# Changing a minibinder against a Nocardioides DUF222 protein

The starting design was a helical minibinder of 83 residues, modelled against a DUF222 domain-containing protein from Nocardioides.

Target sequence: MLSSWILEALGAAGTTASPLQVAKVVWSRHEEDLRSAGDLLFTWQIDLRTTAEAMAEAGNLLVEEAGCWALPAGTAVPDLARRAWSAEEIATAVEGYLSLLQAEHAGRPLRRSEVLADITAGTGRTGEQLEAMMCNISEVVREHDIVPLASYRPRSNVPVGVRPAVRAALTGE

Starting design: MSEKELQAEIWKEFEKYLEKLEKEMGELGIKSKEEFKKFIKEFKESKDFQETVKKYGKNPKIRGALLYSLMEKLKEMIKKKLQ

Backbone model:
């Protein structure tokens, strides 16, 4: 987790950055993850440096003489520049979620693979990205006192835009 | 449609769920139909019912989820009162 965030931050910074610059990018992009990770909220900058040292020993990070961190040549930067879900993509996922929810609560066949395929066709999101979004939608649905889908356990760290999209869909606004 | 008209509309649909729940009232610890009806009246008058309907009752696309969730709220109210 922290190692992927270091690589992400270095990729965003043009492959080389000071530890402080890395920390600023990590905070700006992962503040909610840190706030919901228990003691990590208080230790994360120390852990970030410890992780970077371990990465350097493994050859997965370069430490330069100025104290900056750098990506080794040919290092694959994790795609944690998750193309942020657009409002339209989130709305598509929410519509699919609610169609499954209505079917589950009515005892009708869910047709889950068809619904997920429709979301994928409209968003290009598949696999873990889509499952994580569905679980985030469950969290917000539960916040609204609606019983969420059983198969998508509520997951904190809800991306920006999900809460307003779910609220709009549930109220009909 | 006024809030009271919306509540009445939703309550009418909810009554179908209440008929099913009445057959299961012993599993909830309810000893008589009179006690069951008292809890139902209390729920109908509760803020839980009224605010939930106010927020979501106008949206027919989620009506089934709303009714199911109202049933769970009623069950939780009953369990708390019988503790």

All structures and effects described here came from computation, with none measured by experiment. Residues numbered up to 83 below are the binder's, and higher numbers are the target's.

The binder met the target with its third helix, its fourth helix and the loop between them. From the third helix, Tyr56 hydrogen-bonded to target His144 and lay against Ile146, Leu170 and Thr171. In the loop, Asn59 hydrogen-bonded to the backbone of target Ala169 and Leu170, while Ile62 rested on Leu98. The backbone of Lys61, Gly64 and Ala65 engaged target Gln102. Along the fourth helix, Ala65, Tyr68, Ser69 and Glu72 covered target Leu101, His105, Ile146 and Val147, and Lys73 formed a salt bridge with Asp145.

1. Carrying T52R, the binder was predicted to bind better than the starting design. Thr52, in the third helix, had made no lasting contact with the target. Arginine reached the backbone of target His144 and Asp145, hydrogen-bonding to both and lying against Asp145. Its length and positive charge probably suited this acidic spot, outweighing contacts lost at Tyr56 and Ala65. The change was kept.

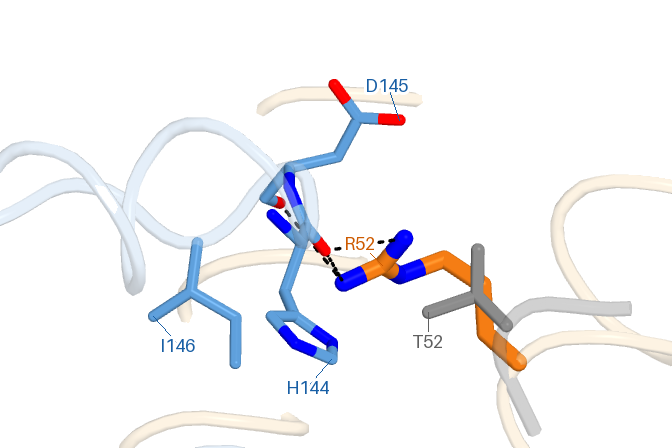
T52R beside target His144, Asp145 and Ile146, with the old side chain in gray, the new one in orange and target residues in blue. Dashes in these pictures mark polar contacts in a single prediction; the text follows the consensus of the predictions, so the two can differ.

2. For Y56L/P60S/K61H, predicted binding was sharply down from the best design so far. The variant could not be placed reliably on the target, so its contacts were unknown. Leucine cannot make the hydrogen bond from Tyr56 to target His144, and replacing Pro60 may have loosened the loop in which Lys61 met Gln102. No one change could be singled out, and all were dropped.

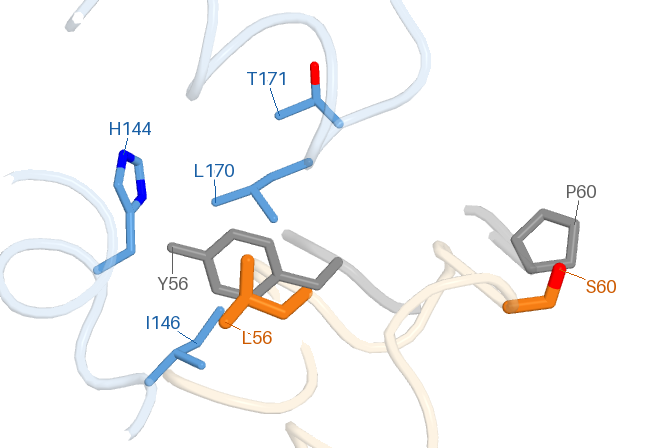
Y56L/P60S with target His144, Ile146, Leu170 and Thr171.

3. Given Y68T, the variant was expected to roughly equal the best design so far in binding. Tyr68, in the fourth helix, had leaned on target His105 and Val147. Threonine touched both and added a hydrogen bond to His105, while other contacts came and went. A large ring therefore seemed unnecessary here, but with no clear gain, tyrosine stayed.

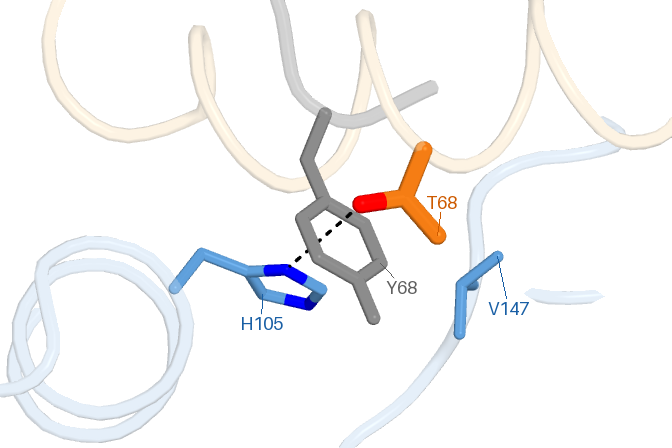
Y68T next to target His105 and Val147.

4. K73Y on the binder lowered predicted binding against the best design so far. Tyrosine still touched target Asp145 but, being neutral, could not keep the salt bridge. Arg52 picked up a salt bridge to that aspartate while losing its hydrogen bonds to the target backbone. The exchange was apparently a poor one, and Lys73 was retained.

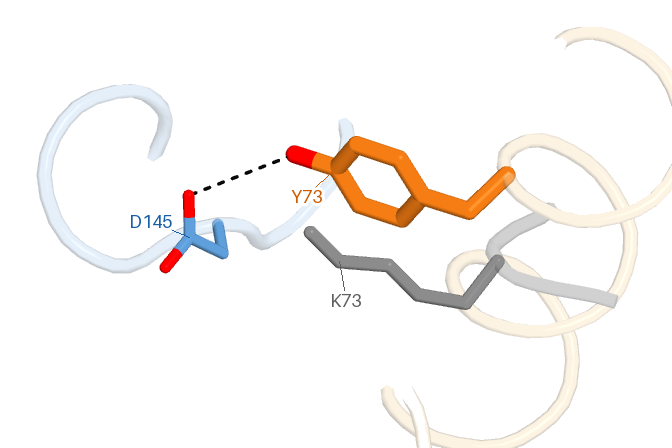
K73Y beside target Asp145.

5. In the L66F variant, the modelled association with the target was stronger than in the best design so far. Neither side chain at this fourth-helix position held a steady target contact. Elsewhere, however, Lys55 settled against target Thr171, and Ala65 against Leu101 and His105. The larger hydrophobic side chain may have adjusted how the binder's helices sat, an indirect way to improve a fit. L66F was carried forward with T52R.

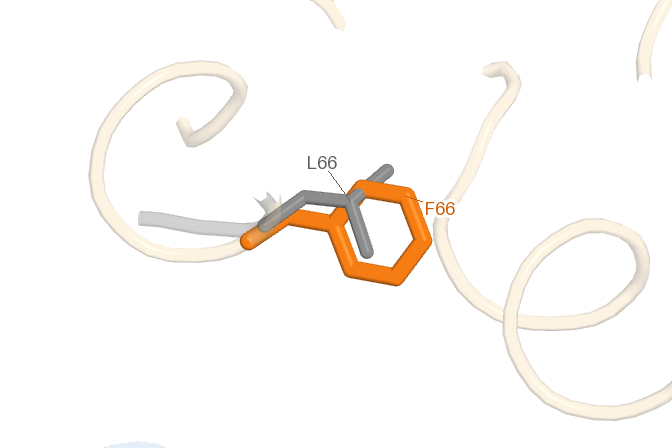
L66F, with no target residue near enough to be drawn.

6. Carrying K73E, the binder was predicted to be greatly impaired relative to the best design so far. The salt bridge to target Asp145 vanished, and glutamate found no steady partner. Arg52 also lost its hydrogen bond to the His144 backbone. Together with the tyrosine variant, this suggested that charge mattered at position 73: removing the positive charge hurt, and reversing it near an aspartate hurt more. Lysine stayed.

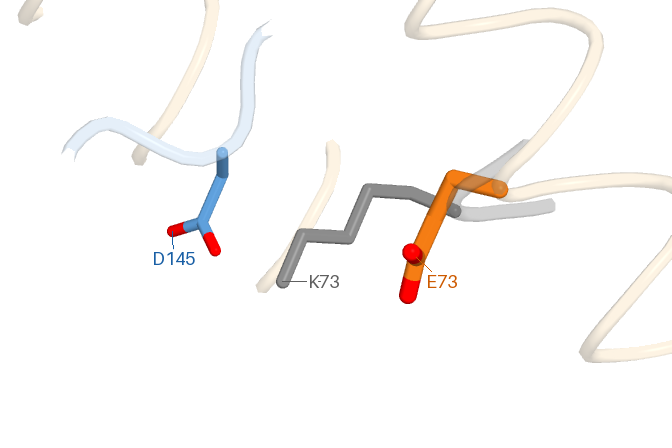
K73E with target Asp145.

7. The prediction for I62T/R63L/E72F put binding far below the best design so far. In the loop, Ile62 had touched target Leu98 and Leu170. Threonine gave up Leu98, kept Leu170 and hydrogen-bonded to its backbone. In the fourth helix, position 63 only grazed Gln102 before and after, while Phe72 made fuller contact with Val147 than glutamate had. Uncovering Leu98 or removing two charged residues from the helix may have been costly, but the contacts did not clearly explain so large a fall. None of the changes was kept.

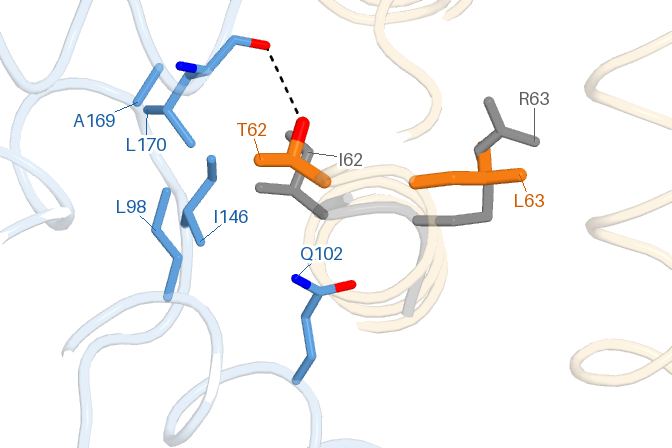
I62T/R63L among target Leu98, Gln102, Ile146, Ala169 and Leu170.

8. Given N59K, the variant was expected to fall short of the best design so far in binding. Lysine still lay against target Thr171 and Gly172 but lost the hydrogen bonds to the backbone of Ala169 and Leu170. Ala65 also slipped off target His105. Backbone carbonyls are often exposed where a helix ends, and the short amide of asparagine probably met them better than a long, flexible lysine could. Asn59 remained in the loop.

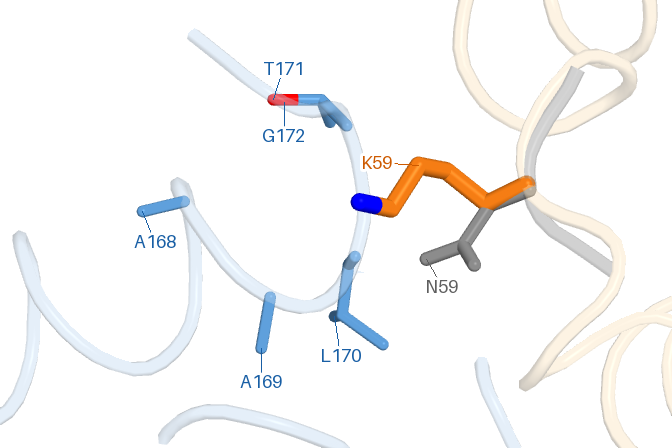
N59K by the target stretch from Ala168 to Gly172.

9. S69I on the binder sent predicted binding steeply down from the best design so far. Ser69, in the fourth helix, had sat against target Ile146, and with isoleucine no dependable bound arrangement emerged. A branched side chain was probably too bulky for so close an approach, even beside a hydrophobic partner. Serine was retained.

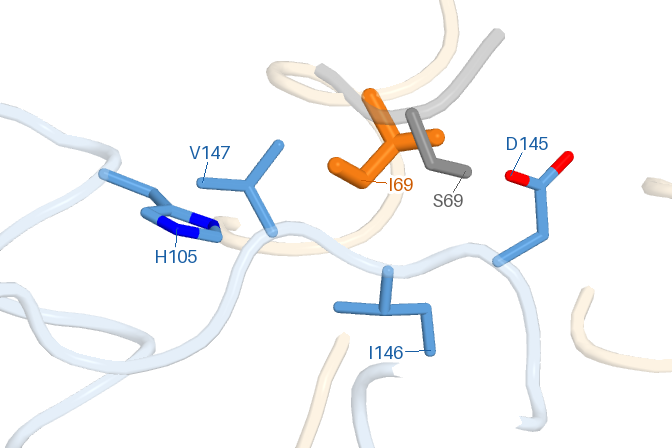
S69I with target His105, Asp145, Ile146 and Val147.

10. In the Y56F/N59F/A65L variant, computed binding was much weaker than in the best design so far. Its position on the target was too uncertain to read new contacts. The phenylalanines lacked the polar groups through which Tyr56 had bonded to target His144, and Asn59 to Ala169 and Leu170. Leucine added bulk where Ala65 had met Leu101 and His105. Any of these could have contributed, and the set was discarded.

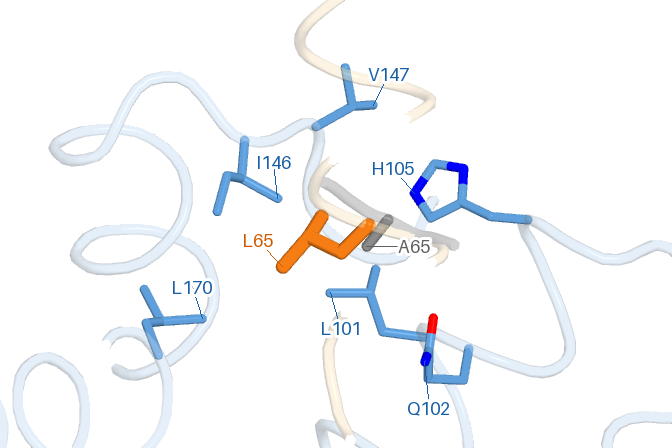
A65L, with the variant laid onto the earlier design's pose, near target Leu101, Gln102, His105 and Ile146.

11. Carrying I40L/A65P/M71A, the binder was predicted to improve on the best design so far. Ala65 had touched target Leu101 and His105, whereas proline rested on Leu101 and Gln102. Farther along the fourth helix, Ser69 gained a hydrogen bond to the backbone of target Val147, and Glu72 closed against the same residue. Proline is often tolerated in a helix's first turn and may have steadied this one. Position 40, in the second helix, and position 71, in the fourth, had no steady target contact before or after, but could have altered internal packing. The credit could not be divided, and all three changes went forward.

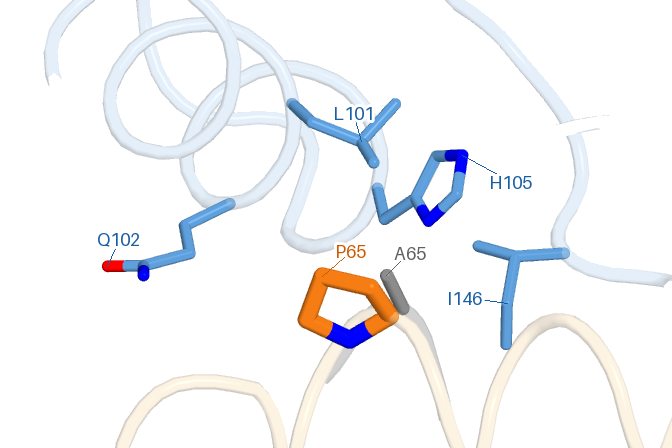
A65P facing target Leu101, Gln102, His105 and Ile146.

12. For R52K/Y56S/F66W, the computed call was a large drop in binding from the best design so far. Lys52 preserved the salt bridge that arginine by then made with target Asp145, but not its hydrogen bonds to the backbone. Ser56 lost the tyrosine's contacts with His144, Leu170 and Thr171, and Lys73 let go of Asp145. Trp66 reached target Ile146 and Leu170, which apparently did not compensate. The changes were dropped.

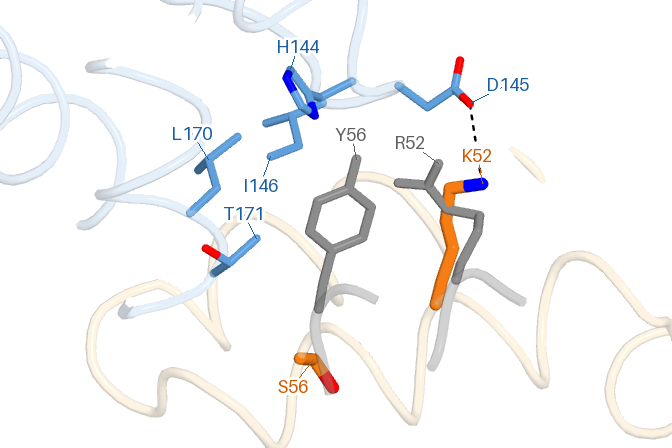
R52K/Y56S with target His144, Asp145, Ile146, Leu170 and Thr171.

13. Given M77F, the variant was expected to bind about as well as the best design so far. Neither residue at this fourth-helix position engaged the target steadily, which may explain the tolerance. Lys73 lost some packing against target Asp145 but kept its salt bridge. Methionine was left in place.

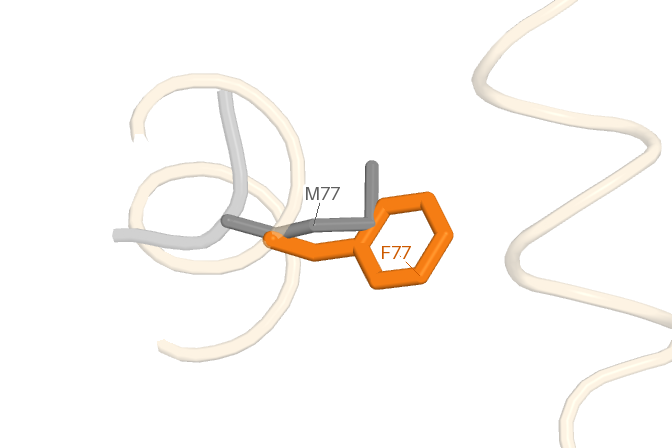
M77F, with no target residue close enough to appear.

14. F66H on the binder left predicted binding far below the best design so far. Both rings only brushed target Ile146, yet Arg52 lost its hydrogen bond to the His144 backbone and its salt bridge to Asp145, and Tyr56 parted from Thr171. As with L66F, the effect appeared indirect: a smaller, more polar ring probably supported the third helix less well. Phe66 stayed.

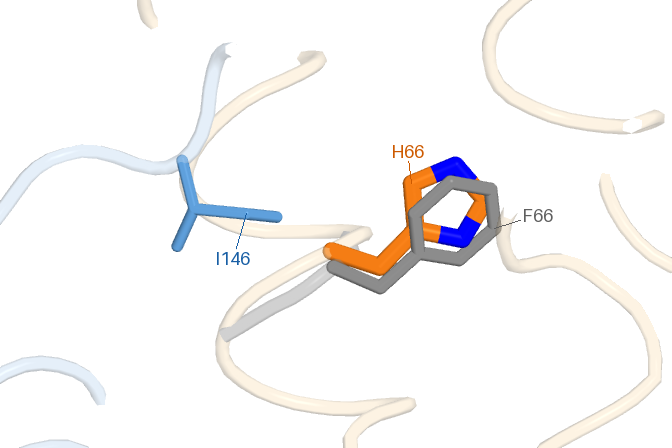
F66H near target Ile146.

15. In the Y56P/K61L/P65I variant, the predicted hold on the target was far weaker than in the best design so far. No trustworthy complex was obtained. Proline at 56 removed the ring that had met target His144, Leu170 and Thr171, and may have distorted the third helix. Isoleucine at 65 may have crowded Leu101 and Gln102. Lys61 had bonded to Gln102 through its backbone, so the effect of replacing its side chain was harder to judge. All three were set aside.

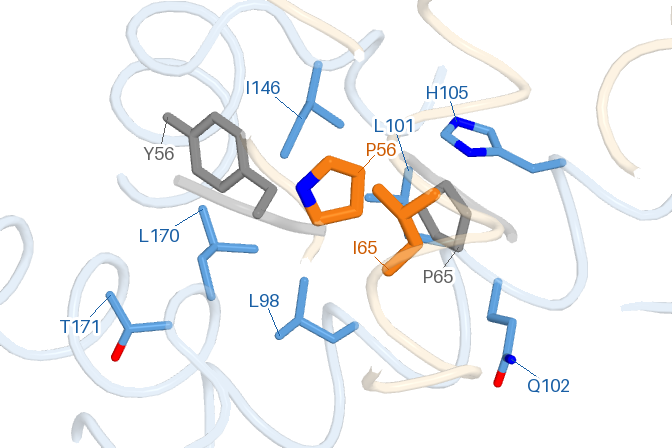
Y56P/P65I among target Leu98, Leu101, Gln102, His105, Ile146, Leu170 and Thr171.

16. Carrying I62R, the binder was essentially unchanged in predicted binding from the best design so far. Arginine kept the loop's contact with target Leu98 but lost Leu170, and both it and Lys61 formed salt bridges with target Glu95. Meanwhile, Lys61 lost its backbone hydrogen bond to Gln102, and Arg52 lost part of its grip on Asp145. Gains and losses seemed to cancel, and Ile62 was kept.

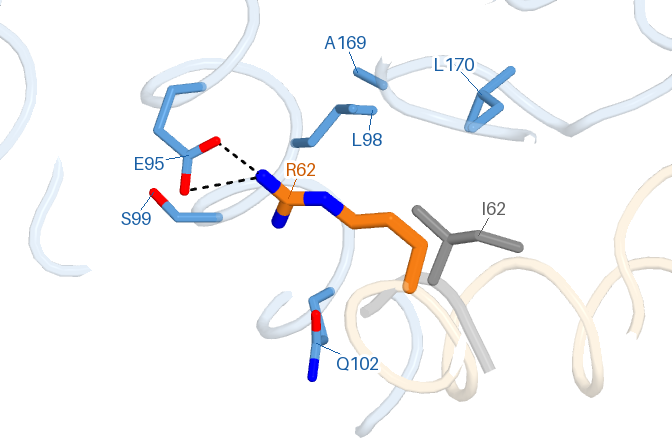
I62R with target Glu95, Leu98, Gln102 and Leu170.

The best design overall was variant 11, which carried I40L/T52R/A65P/L66F/M71A and was predicted to bind far better than the starting design, with a confidently modelled interface.

Final design: MSEKELQAEIWKEFEKYLEKLEKEMGELGIKSKEEFKKFLKEFKESKDFQERVKKYGKNPKIRGPFLYSLAEKLKEMIKKKLQ

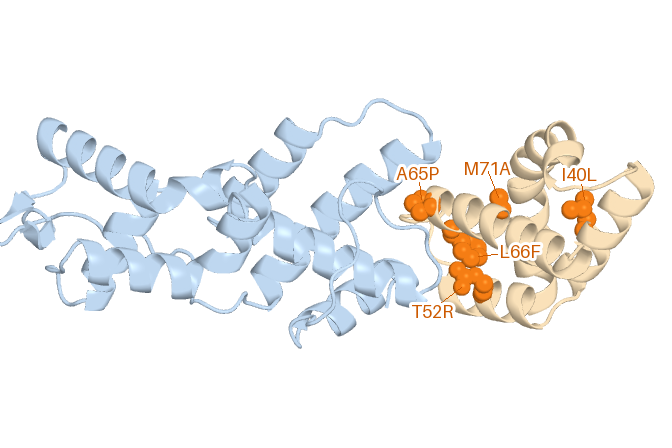
The whole final complex, with the target in pale blue, the binder in pale orange and side chains that differ from the start as orange spheres.

The predictions favored a binder that met target Asp145 with positive side chains: lysine at 73 for a salt bridge, and arginine at 52, which also reached the target backbone. They favored asparagine at 59 for the backbone of Ala169 and Leu170. Tyrosine at 56 linked His144 with Leu170 and Thr171, although it was only ever replaced alongside other changes.

Across the target's hydrophobic patch, the predictions favored compact residues, with serine at 69 and proline or alanine at 65, backed by phenylalanine at 66. There was more freedom at 62, where isoleucine and arginine both covered Leu98, and at 68 and 77. They argued against a neutral or acidic residue at 73, lysine at 59, histidine at 66 and added bulk at 69, and, less certainly, against larger side chains at 65 or the loss of Tyr56.